The target was a BON domain-containing protein from Pirellulaceae, and the sequence used may represent just one domain of it. The site was a largely helical surface, with nonpolar side chains lying among polar and charged ones.

Target sequence: MNRNLQSIEFRVKSSLTRVGCVDLIVTDFGDGDVEIAGHVDSYNDRVLAITVTRALPGVRRITDSMRH

The binder was a nanobody (VHH), which started as: QVQLVETGGGLVQAGGSLRLSCAASGRLSSDYAMAWFRQAPGTEREFVALIYRDGNTLYADSVKGRFVISRDNDKNMAYLQMNSLKSEDTAIYYCGALRLRYDSGSTIRVNFDYWGQGTQVTVSS

Computed backbone of the complex, before any changes:
Amino acid sequence: MNRNLQSIEFRVKSSLTRVGCVDLIVTDFGDGDVEIAGHVDSYNDRVLAITVTRALPGVRRITDSMRH
Amino acid sequence: QVQLVETGGGLVQAGGSLRLSCAASGRLSSDYAMAWFRQAPGTEREFVALIYRDGNTLYADSVKGRFVISRDNDKNMAYLQMNSLKSEDTAIYYCGALRLRYDSGSTIRVNFDYWGQGTQVTVSS
Repeated sequence: MNRNLQSIEFRVKSSLTRVGCVDLIVTDFGDGDVEIAGHVDSYNDRVLAITVTRALPGVRRITDSMRH
Repeated sequence: QVQLVETGGGLVQAGGSLRLSCAASGRLSSDYAMAWFRQAPGTEREFVALIYRDGNTLYADSVKGRFVISRDNDKNMAYLQMNSLKSEDTAIYYCGALRLRYDSGSTIRVNFDYWGQGTQVTVSS
């Protein structure tokens, strides 16, 4: 499937799943503004989620609403 | 200004090994983490591994136990040892330097200040 046919929300969540960051909620506010919410087990998992998301084309701003 | 250059890519048989190197051509402050990402045609850029300034590491699940990231701060180098290679590992591998910043209120900010141009890894079956 061509990545140009998928929402930024889907692309972020797919990338997070591939690195083992499951149970996170991704919300796309438009213009590259995304929120990541949900539960993380560790500070390192939080860092990983933000790092993976920040590296994706089209992501401009991340609001971190994750809880430990 | 810093430029990152990846080397060590190439063609390898499945089950084989490669070691990628990432050289910084300028000064990186000690607060940079180093990461490897990869991208195959038609896919998103995918996280592979990250090494913090203190030597602590994170890996994508798909490479755990097979890949080892390391760094040599004296030489401004980061390395990715790739073992037990699979055809699914075929991609262009990119080295990145990023700063991790702690804001008040426990917010983490990540900035990728520098990226390399990539090195091709092709794993044949």

Residues are numbered sequentially along each chain, not by an antibody scheme. All structures and binding changes described here were computed predictions, not experimental observations.

In the starting model, the binder's CDR2 and CDR3 loops lay along the target helix bearing Val47, Ile50 and Thr51. Its framework added nonpolar contacts and a salt bridge to target Arg11. Each candidate was made by mutating the current lead, the best binder up to that point.

## Candidate 1: positions 52 and 100

Under Tyr52→Asn and Leu100→Gly, the predicted interface became weaker. Both original side chains had rested against target Val47, and the mutant could not be placed reliably. Removing so much nonpolar surface may have left that valine poorly covered, though neither mutation could be blamed individually.

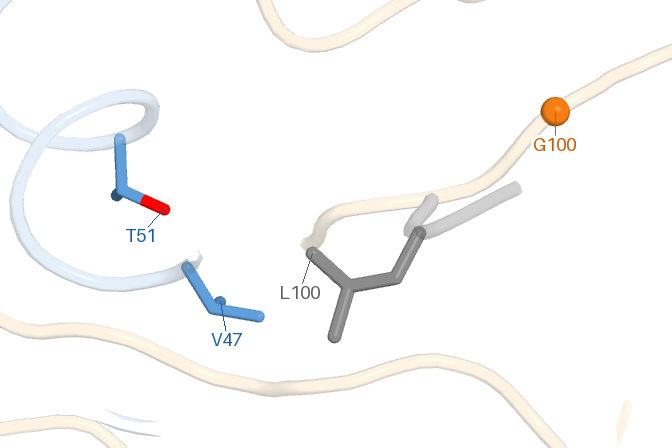
Leu100→Gly near target Val47 and Thr51, overlaid on the earlier pose, with the old side chain gray, the new residue orange and target residues blue. In every panel, a dashed line is a polar contact in that particular model; the description keeps to bonds found in a majority of the models.

## Candidate 2: positions 52, 100 and 112

The combination of Tyr52→Thr, Leu100→Phe and Phe112→Pro was predicted to be detrimental to binding. The first two positions had met target Val47, while binder Phe112 had covered target Thr51, Arg54 and Ala55. Proline restricts the backbone and might have distorted CDR3, but no dependable binding geometry emerged to show it.

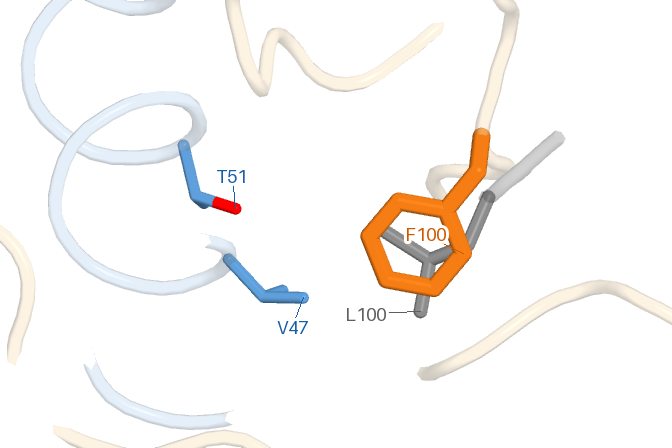
Leu100→Phe near target Val47 and Thr51, overlaid on the earlier pose.

## Candidate 3: positions 100, 106 and 112

Once Leu100→Gln, Ser106→Glu and Phe112→Leu were made, the modelled interaction was undermined. They introduced a polar group where the binder had met target Val47, a charge where its backbone had bonded to target Arg46, and a smaller side chain near target Ala55. The resulting pose was too uncertain to reveal which mattered.

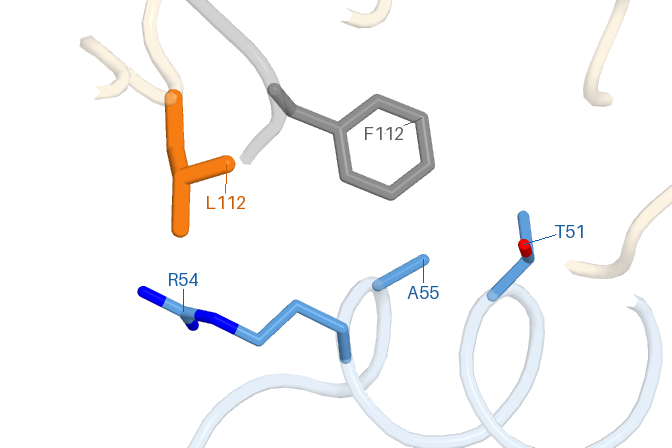
Phe112→Leu near target Thr51, Arg54 and Ala55, overlaid on the earlier pose.

## Candidate 4: positions 102 and 108

With Tyr102→Ala and Ile108→Lys, predicted binding was worse than the current lead's. The tyrosine had only grazed target Tyr43, whereas the isoleucine had sat against target Arg46 and Ile50. Lysine could have been repelled by that arginine, although the complex was not modelled with confidence.

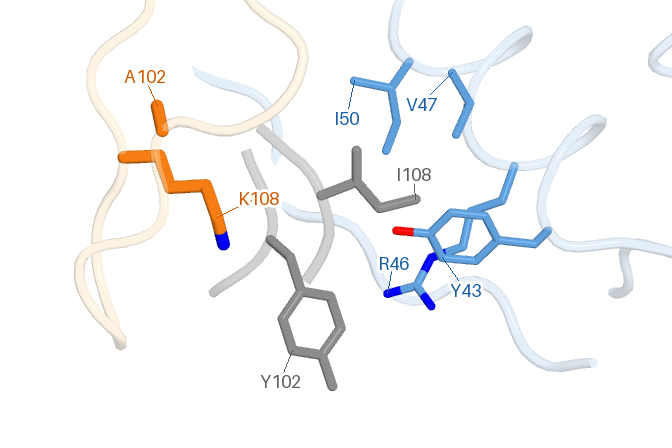
Ile108→Lys and Tyr102→Ala near target Tyr43, Arg46, Val47 and Ile50, overlaid on the earlier pose.

## Candidate 5: positions 52, 100 and 106

Under Tyr52→Asp, Leu100→Phe and Ser106→Pro, the computed interface became neither stronger nor weaker. Binder Asp52 lost steady contact with target Val47, and Pro106 lacked the backbone hydrogen bond to target Arg46. However, binder Phe100 still covered the valine and Leu58 now joined it, perhaps compensating. The starting design remained the lead.

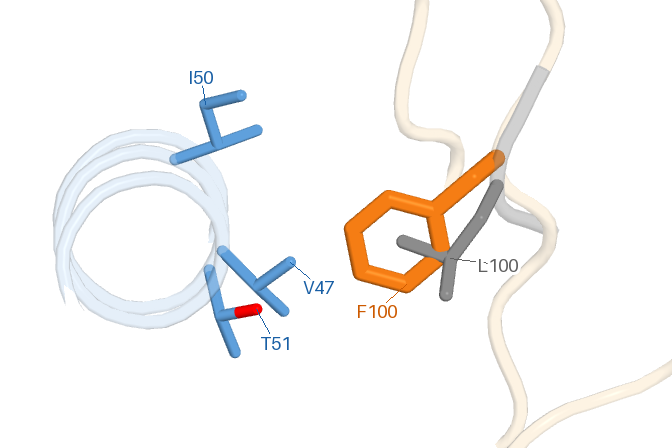
Leu100→Phe near target Val47, Ile50 and Thr51, with the old binder overlaid on the new pose.

## Candidate 6: positions 52, 58 and 112

Together, Tyr52→Phe, Leu58→Ile and Phe112→Ile were highly beneficial to predicted binding. Without the hydroxyl, binder Phe52 met target Tyr43 as well as Val47. Binder Ile58 added target Val47 to its contacts with Asn44 and Leu48, while Ile112 kept target Arg54 and Ala55 but left Thr51 to the binder's Phe47.

Binder Asn56 also gained a hydrogen bond to target Asn44, though Leu100 eased off the valine. A closer CDR2 fit was a plausible explanation, with no single mutation isolated. All three were carried forward.

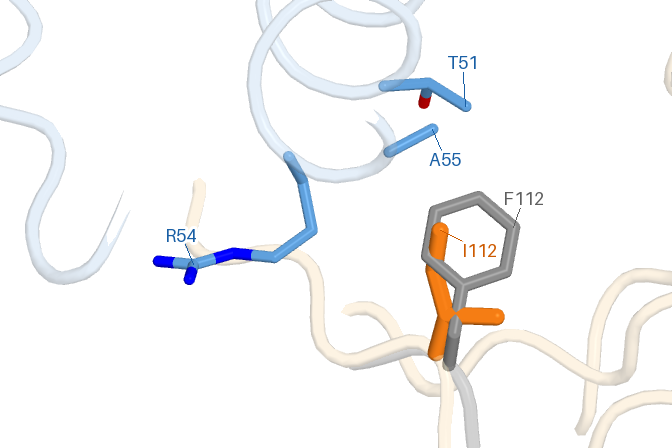
Phe112→Ile beside target Thr51, Arg54 and Ala55.

## Candidate 7: position 57

Once Thr57→Ser was made, the predicted interaction was severely undermined. The threonine had only brushed target Asn44, yet removing its methyl group shifted the pose. Despite new contacts elsewhere, binder Phe52 left target Tyr43, and Asn56 lost its bond to target Asn44. The branched threonine may have supported CDR2's shape.

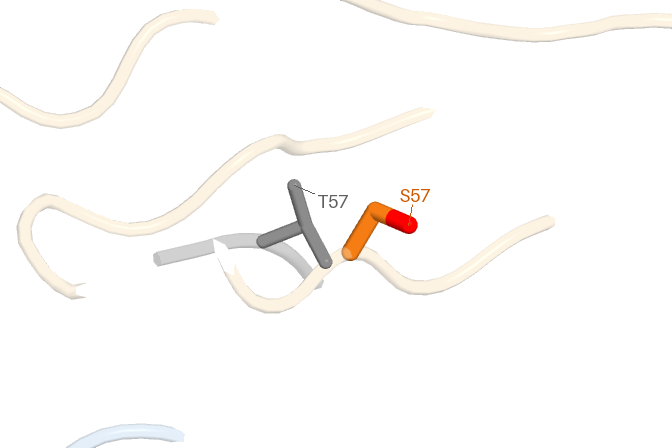
Thr57→Ser, with no target residue close enough to be drawn.

## Candidate 8: position 102

Tyr102→Phe gave worse computed binding than the current lead. In that lead, the tyrosine both leaned on target Tyr43 and hydrogen-bonded to it. Phenylalanine kept only the packing, suggesting that the polar tip was useful. A backbone hydrogen bond between binder Val110 and target Arg54 also disappeared.

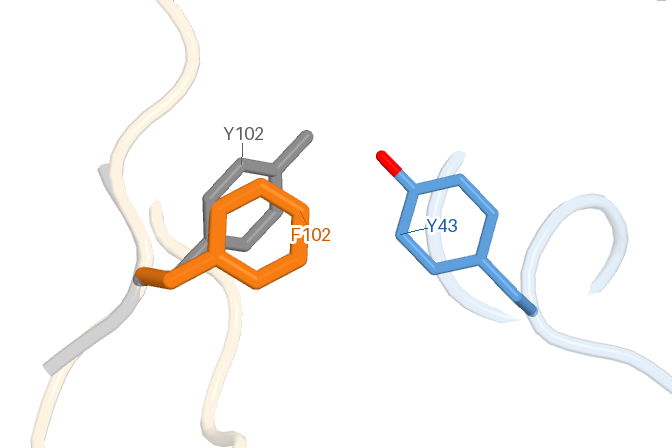
Tyr102→Phe beside target Tyr43.

## Candidate 9: positions 102, 110 and 112

Under Tyr102→His, Val110→Met and Ile112→Val, the modelled interface became far weaker. The original residues had together held CDR3 against target Tyr43, Ile50, Arg54 and Ala55. Lengthening one aliphatic side chain while shortening another may have spoiled the fit, but there was no trustworthy pose to confirm this.

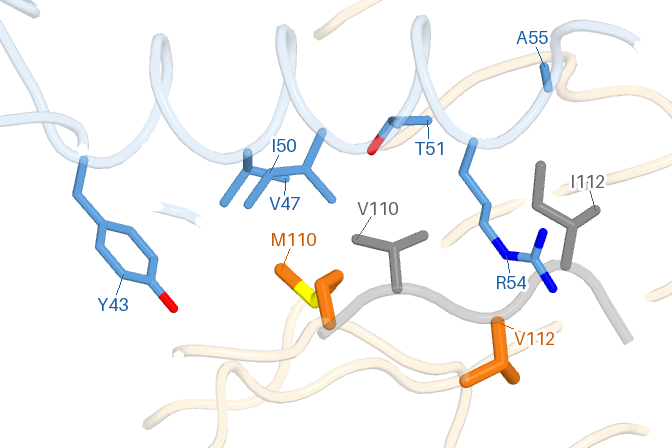
Val110→Met and Ile112→Val near target Ile50, Thr51, Arg54 and Ala55.

## Candidate 10: position 98

Leu98→Ser was predicted to be highly detrimental to binding. The leucine had rested on target Thr51, and with serine the binder had no well-defined placement. This lone mutation suggested that nonpolar bulk mattered here, either for touching the helix or for supporting CDR3.

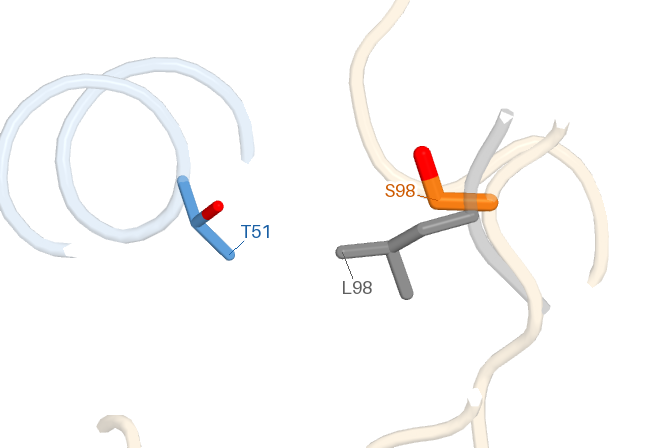
Leu98→Ser near target Thr51, overlaid on the earlier pose.

## Candidate 11: positions 52, 100 and 110

Once Phe52→Asn, Leu100→Phe and Val110→His were made, the computed interaction was greatly weakened. Binder Phe52 had covered target Tyr43 and Val47, Leu100 had skimmed that valine, and Val110 had met target Ile50. The two polar replacements probably suited these surfaces poorly, though the new contacts could not be established.

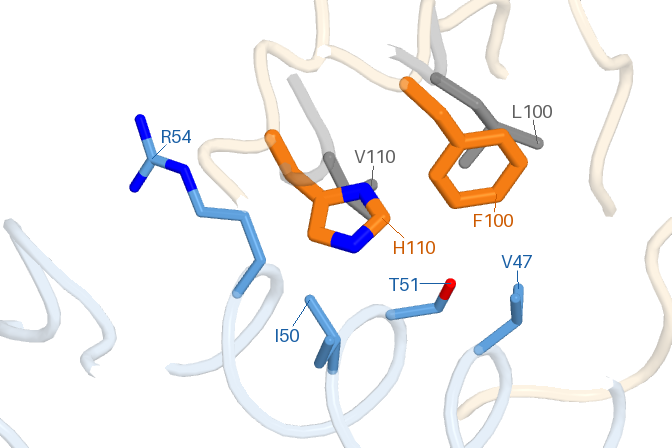
Val110→His and Leu100→Phe near target Val47, Ile50, Thr51 and Arg54.

## Candidate 12: positions 50, 52 and 56

With Leu50→Gly, Phe52→Leu and Asn56→Tyr, predicted binding fell far below the current lead's. Glycine gave up light contacts with target Val47 and Thr51, and the pose shifted. Binder Tyr56 still hydrogen-bonded to target Asn44, but Leu52 and Tyr102 both lacked the earlier contacts with target Tyr43. Uncovering that ring may have outweighed new contacts at target Arg54.

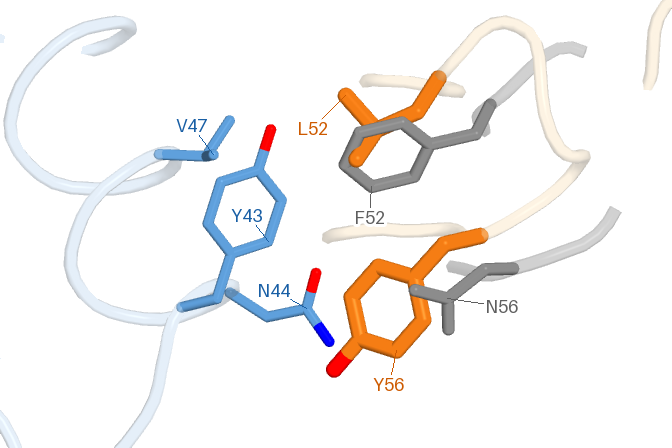
Phe52→Leu and Asn56→Tyr beside target Tyr43, Asn44 and Val47.

## Candidate 13: position 107

Under Thr107→Gly, the predicted interface became stronger. Both residues only grazed target Arg46 and Asp64. Binder Val110 gained packing against target Arg54, but Tyr102 lost its hold on target Tyr43, and Ile108 left target Ile50. These contacts did not explain the gain, although glycine's backbone freedom may have relaxed the loop. This candidate became the lead.

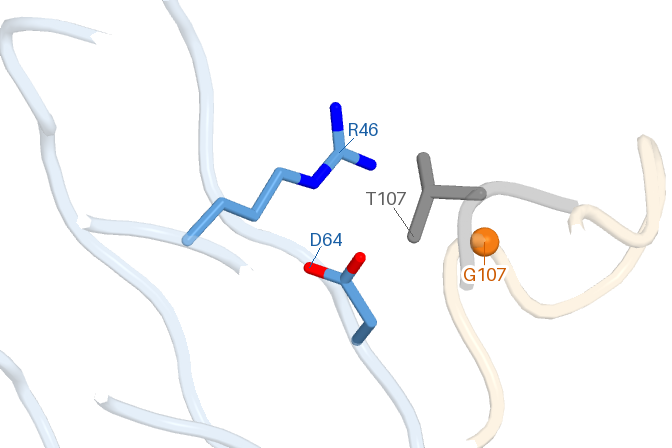
Thr107→Gly beside target Arg46 and Asp64.

## Candidate 14: position 102

Tyr102→Glu was beneficial to modelled binding. By now the tyrosine had no steady target contact, and glutamate restored a hydrogen bond to target Tyr43. A carboxylate on a flexible side chain is a good acceptor for a tyrosine hydroxyl, which may explain the gain. The mutation was kept.

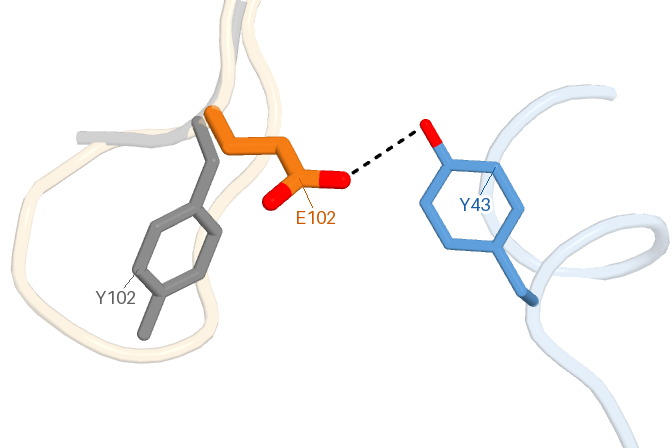
Tyr102→Glu beside target Tyr43.

## Candidate 15: position 58

Once Ile58→Ala was made, the predicted interaction stayed about as strong as in the current lead. Alanine retained target Leu48 but no longer reached Asn44 or Val47. As the pose shifted, binder Leu50 met target Leu48 and binder Phe52 met target Asn44, possibly offsetting the losses. The lead kept Ile58.

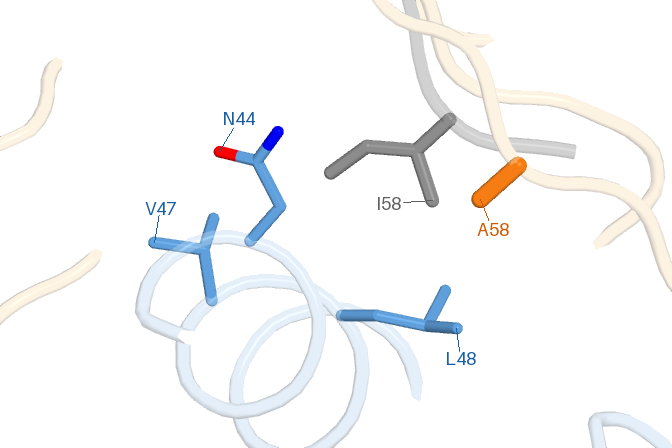
Ile58→Ala beside target Asn44, Val47 and Leu48.

## Candidate 16: positions 100 and 108

Leu100→Ile with Ile108→Val gave better computed binding than the current lead. Binder Ile100 settled against target Val47, which leucine had only brushed. The smaller Val108 kept the contacts with target Tyr43 and Arg46 and the backbone bond to Asp64, while adding target Val47 and Ile50.

Although binder Leu98 left target Thr51, the reshaped pair apparently fitted the helix more closely. Both mutations joined the lead.

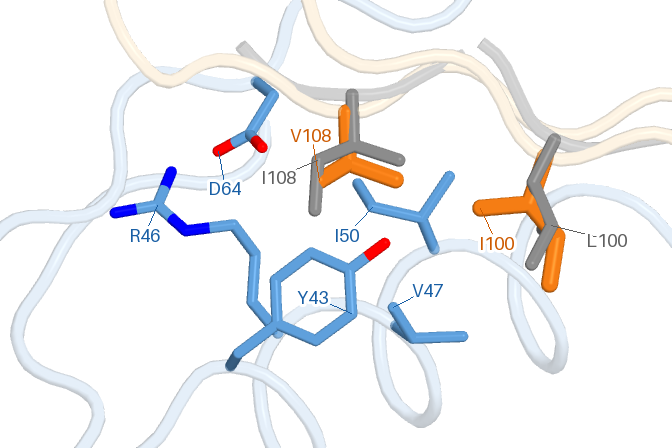
Ile108→Val and Leu100→Ile among target Tyr43, Arg46, Val47, Ile50 and Asp64.

## Candidate 17: positions 52 and 110

Under Phe52→Ala and Val110→Thr, the predicted interface became much weaker. Alanine removed the ring that had covered target Tyr43 and Val47, while threonine put a hydroxyl on the side chain facing target Ile50. Either could have cost nonpolar packing, but the mutant's placement was unreliable.

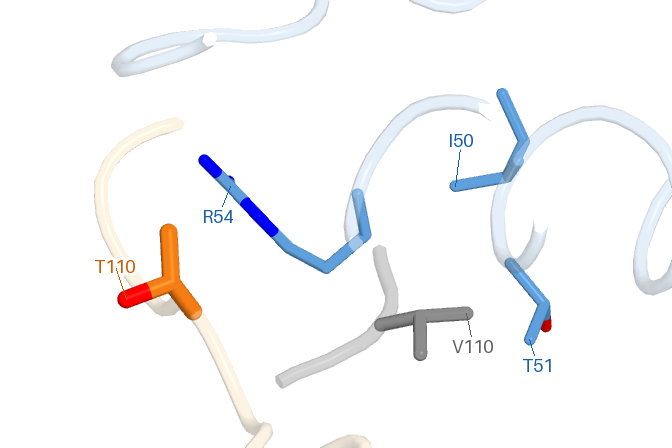
Val110→Thr near target Ile50, Thr51 and Arg54, overlaid on the earlier pose.

## Candidate 18: positions 56, 100 and 107

Together, Asn56→Arg, Ile100→Val and Gly107→Asp were detrimental to predicted binding. Valine still met target Val47, but arginine lost the hydrogen bond to target Asn44, and aspartate sat close to the similarly charged target Asp64. Target Tyr43 also lost its packing with binder Phe52 and its bond to Glu102. Repulsion and missing hydrogen bonds may both have contributed.

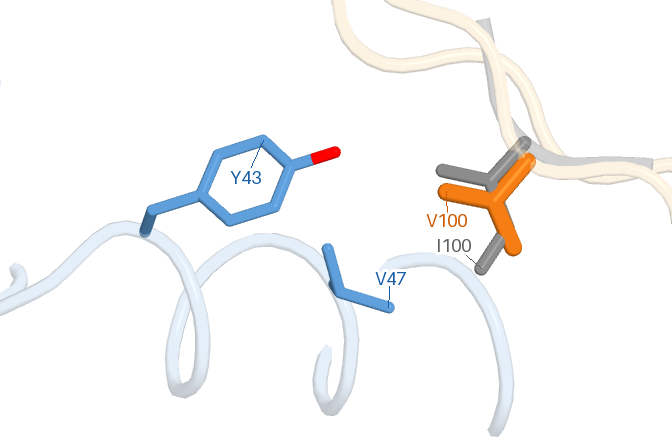
Ile100→Val beside target Tyr43 and Val47.

## Candidate 19: positions 50 and 110

Once Leu50→Phe and Val110→Ile were made, the modelled interaction was badly undermined. Both larger side chains gained packing against target Val47 and Thr51. However, binder Phe47 lost that threonine, and Asn56 lost its bond to target Asn44. The added bulk may have crowded an already close fit.

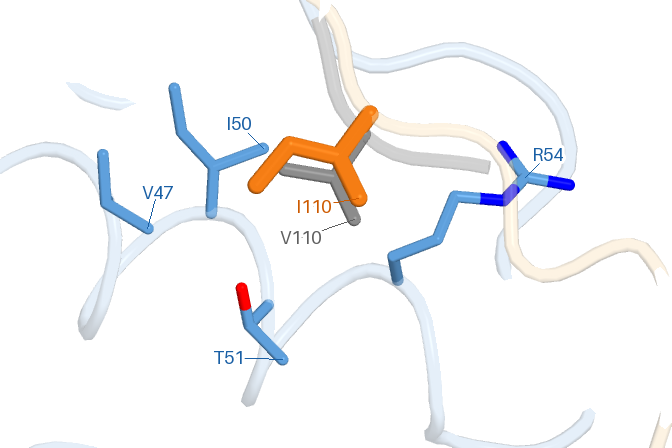
Val110→Ile beside target Val47, Ile50, Thr51 and Arg54.

## What this target wants from a binder

The best design was candidate 16, which had a confidently modelled interface and was predicted to bind far better than the start. It carried Tyr52→Phe, Leu58→Ile, Leu100→Ile, Tyr102→Glu, Thr107→Gly, Ile108→Val and Phe112→Ile.

Final sequence: QVQLVETGGGLVQAGGSLRLSCAASGRLSSDYAMAWFRQAPGTEREFVALIFRDGNTIYADSVKGRFVISRDNDKNMAYLQMNSLKSEDTAIYYCGALRIREDSGSGVRVNIDYWGQGTQVTVSS

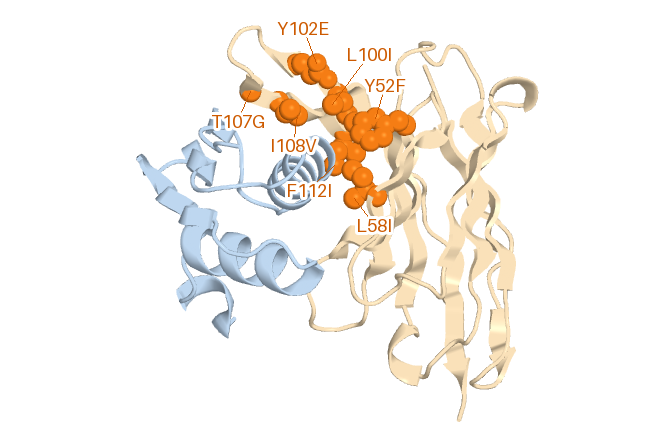
The final complex, with the target pale blue, the binder pale orange and the side chains that differ from the start as orange spheres.

The predictions favored a closely fitted nonpolar cover over target Val47, formed by the binder's aromatic Phe52 and branched Ile58, Ile100 and Val108, although position 58 tolerated alanine. Binder Val110 and Ile112 extended that cover to target Ile50, Arg54 and Ala55. The framework contributed aromatic packing through Phe37, Phe47 and Trp115, and a salt bridge from Glu44 to target Arg11.

Around this core, the favored design paired binder Asn56 with target Asn44 and binder Glu102 with target Tyr43 through hydrogen bonds. Its flexible Gly107 sat between residues making backbone bonds to target Arg46 and Asp64.

The predictions argued against serine in place of binder Thr57 or Leu98, modest as their contacts were. With less certainty, because those mutations came in groups, they also disfavored like charges beside target Arg46 or Asp64, losing the Phe52 ring, resizing binder Leu50, and making Val110 larger or polar. Well-matched shapes appeared to matter more than simply adding contacts.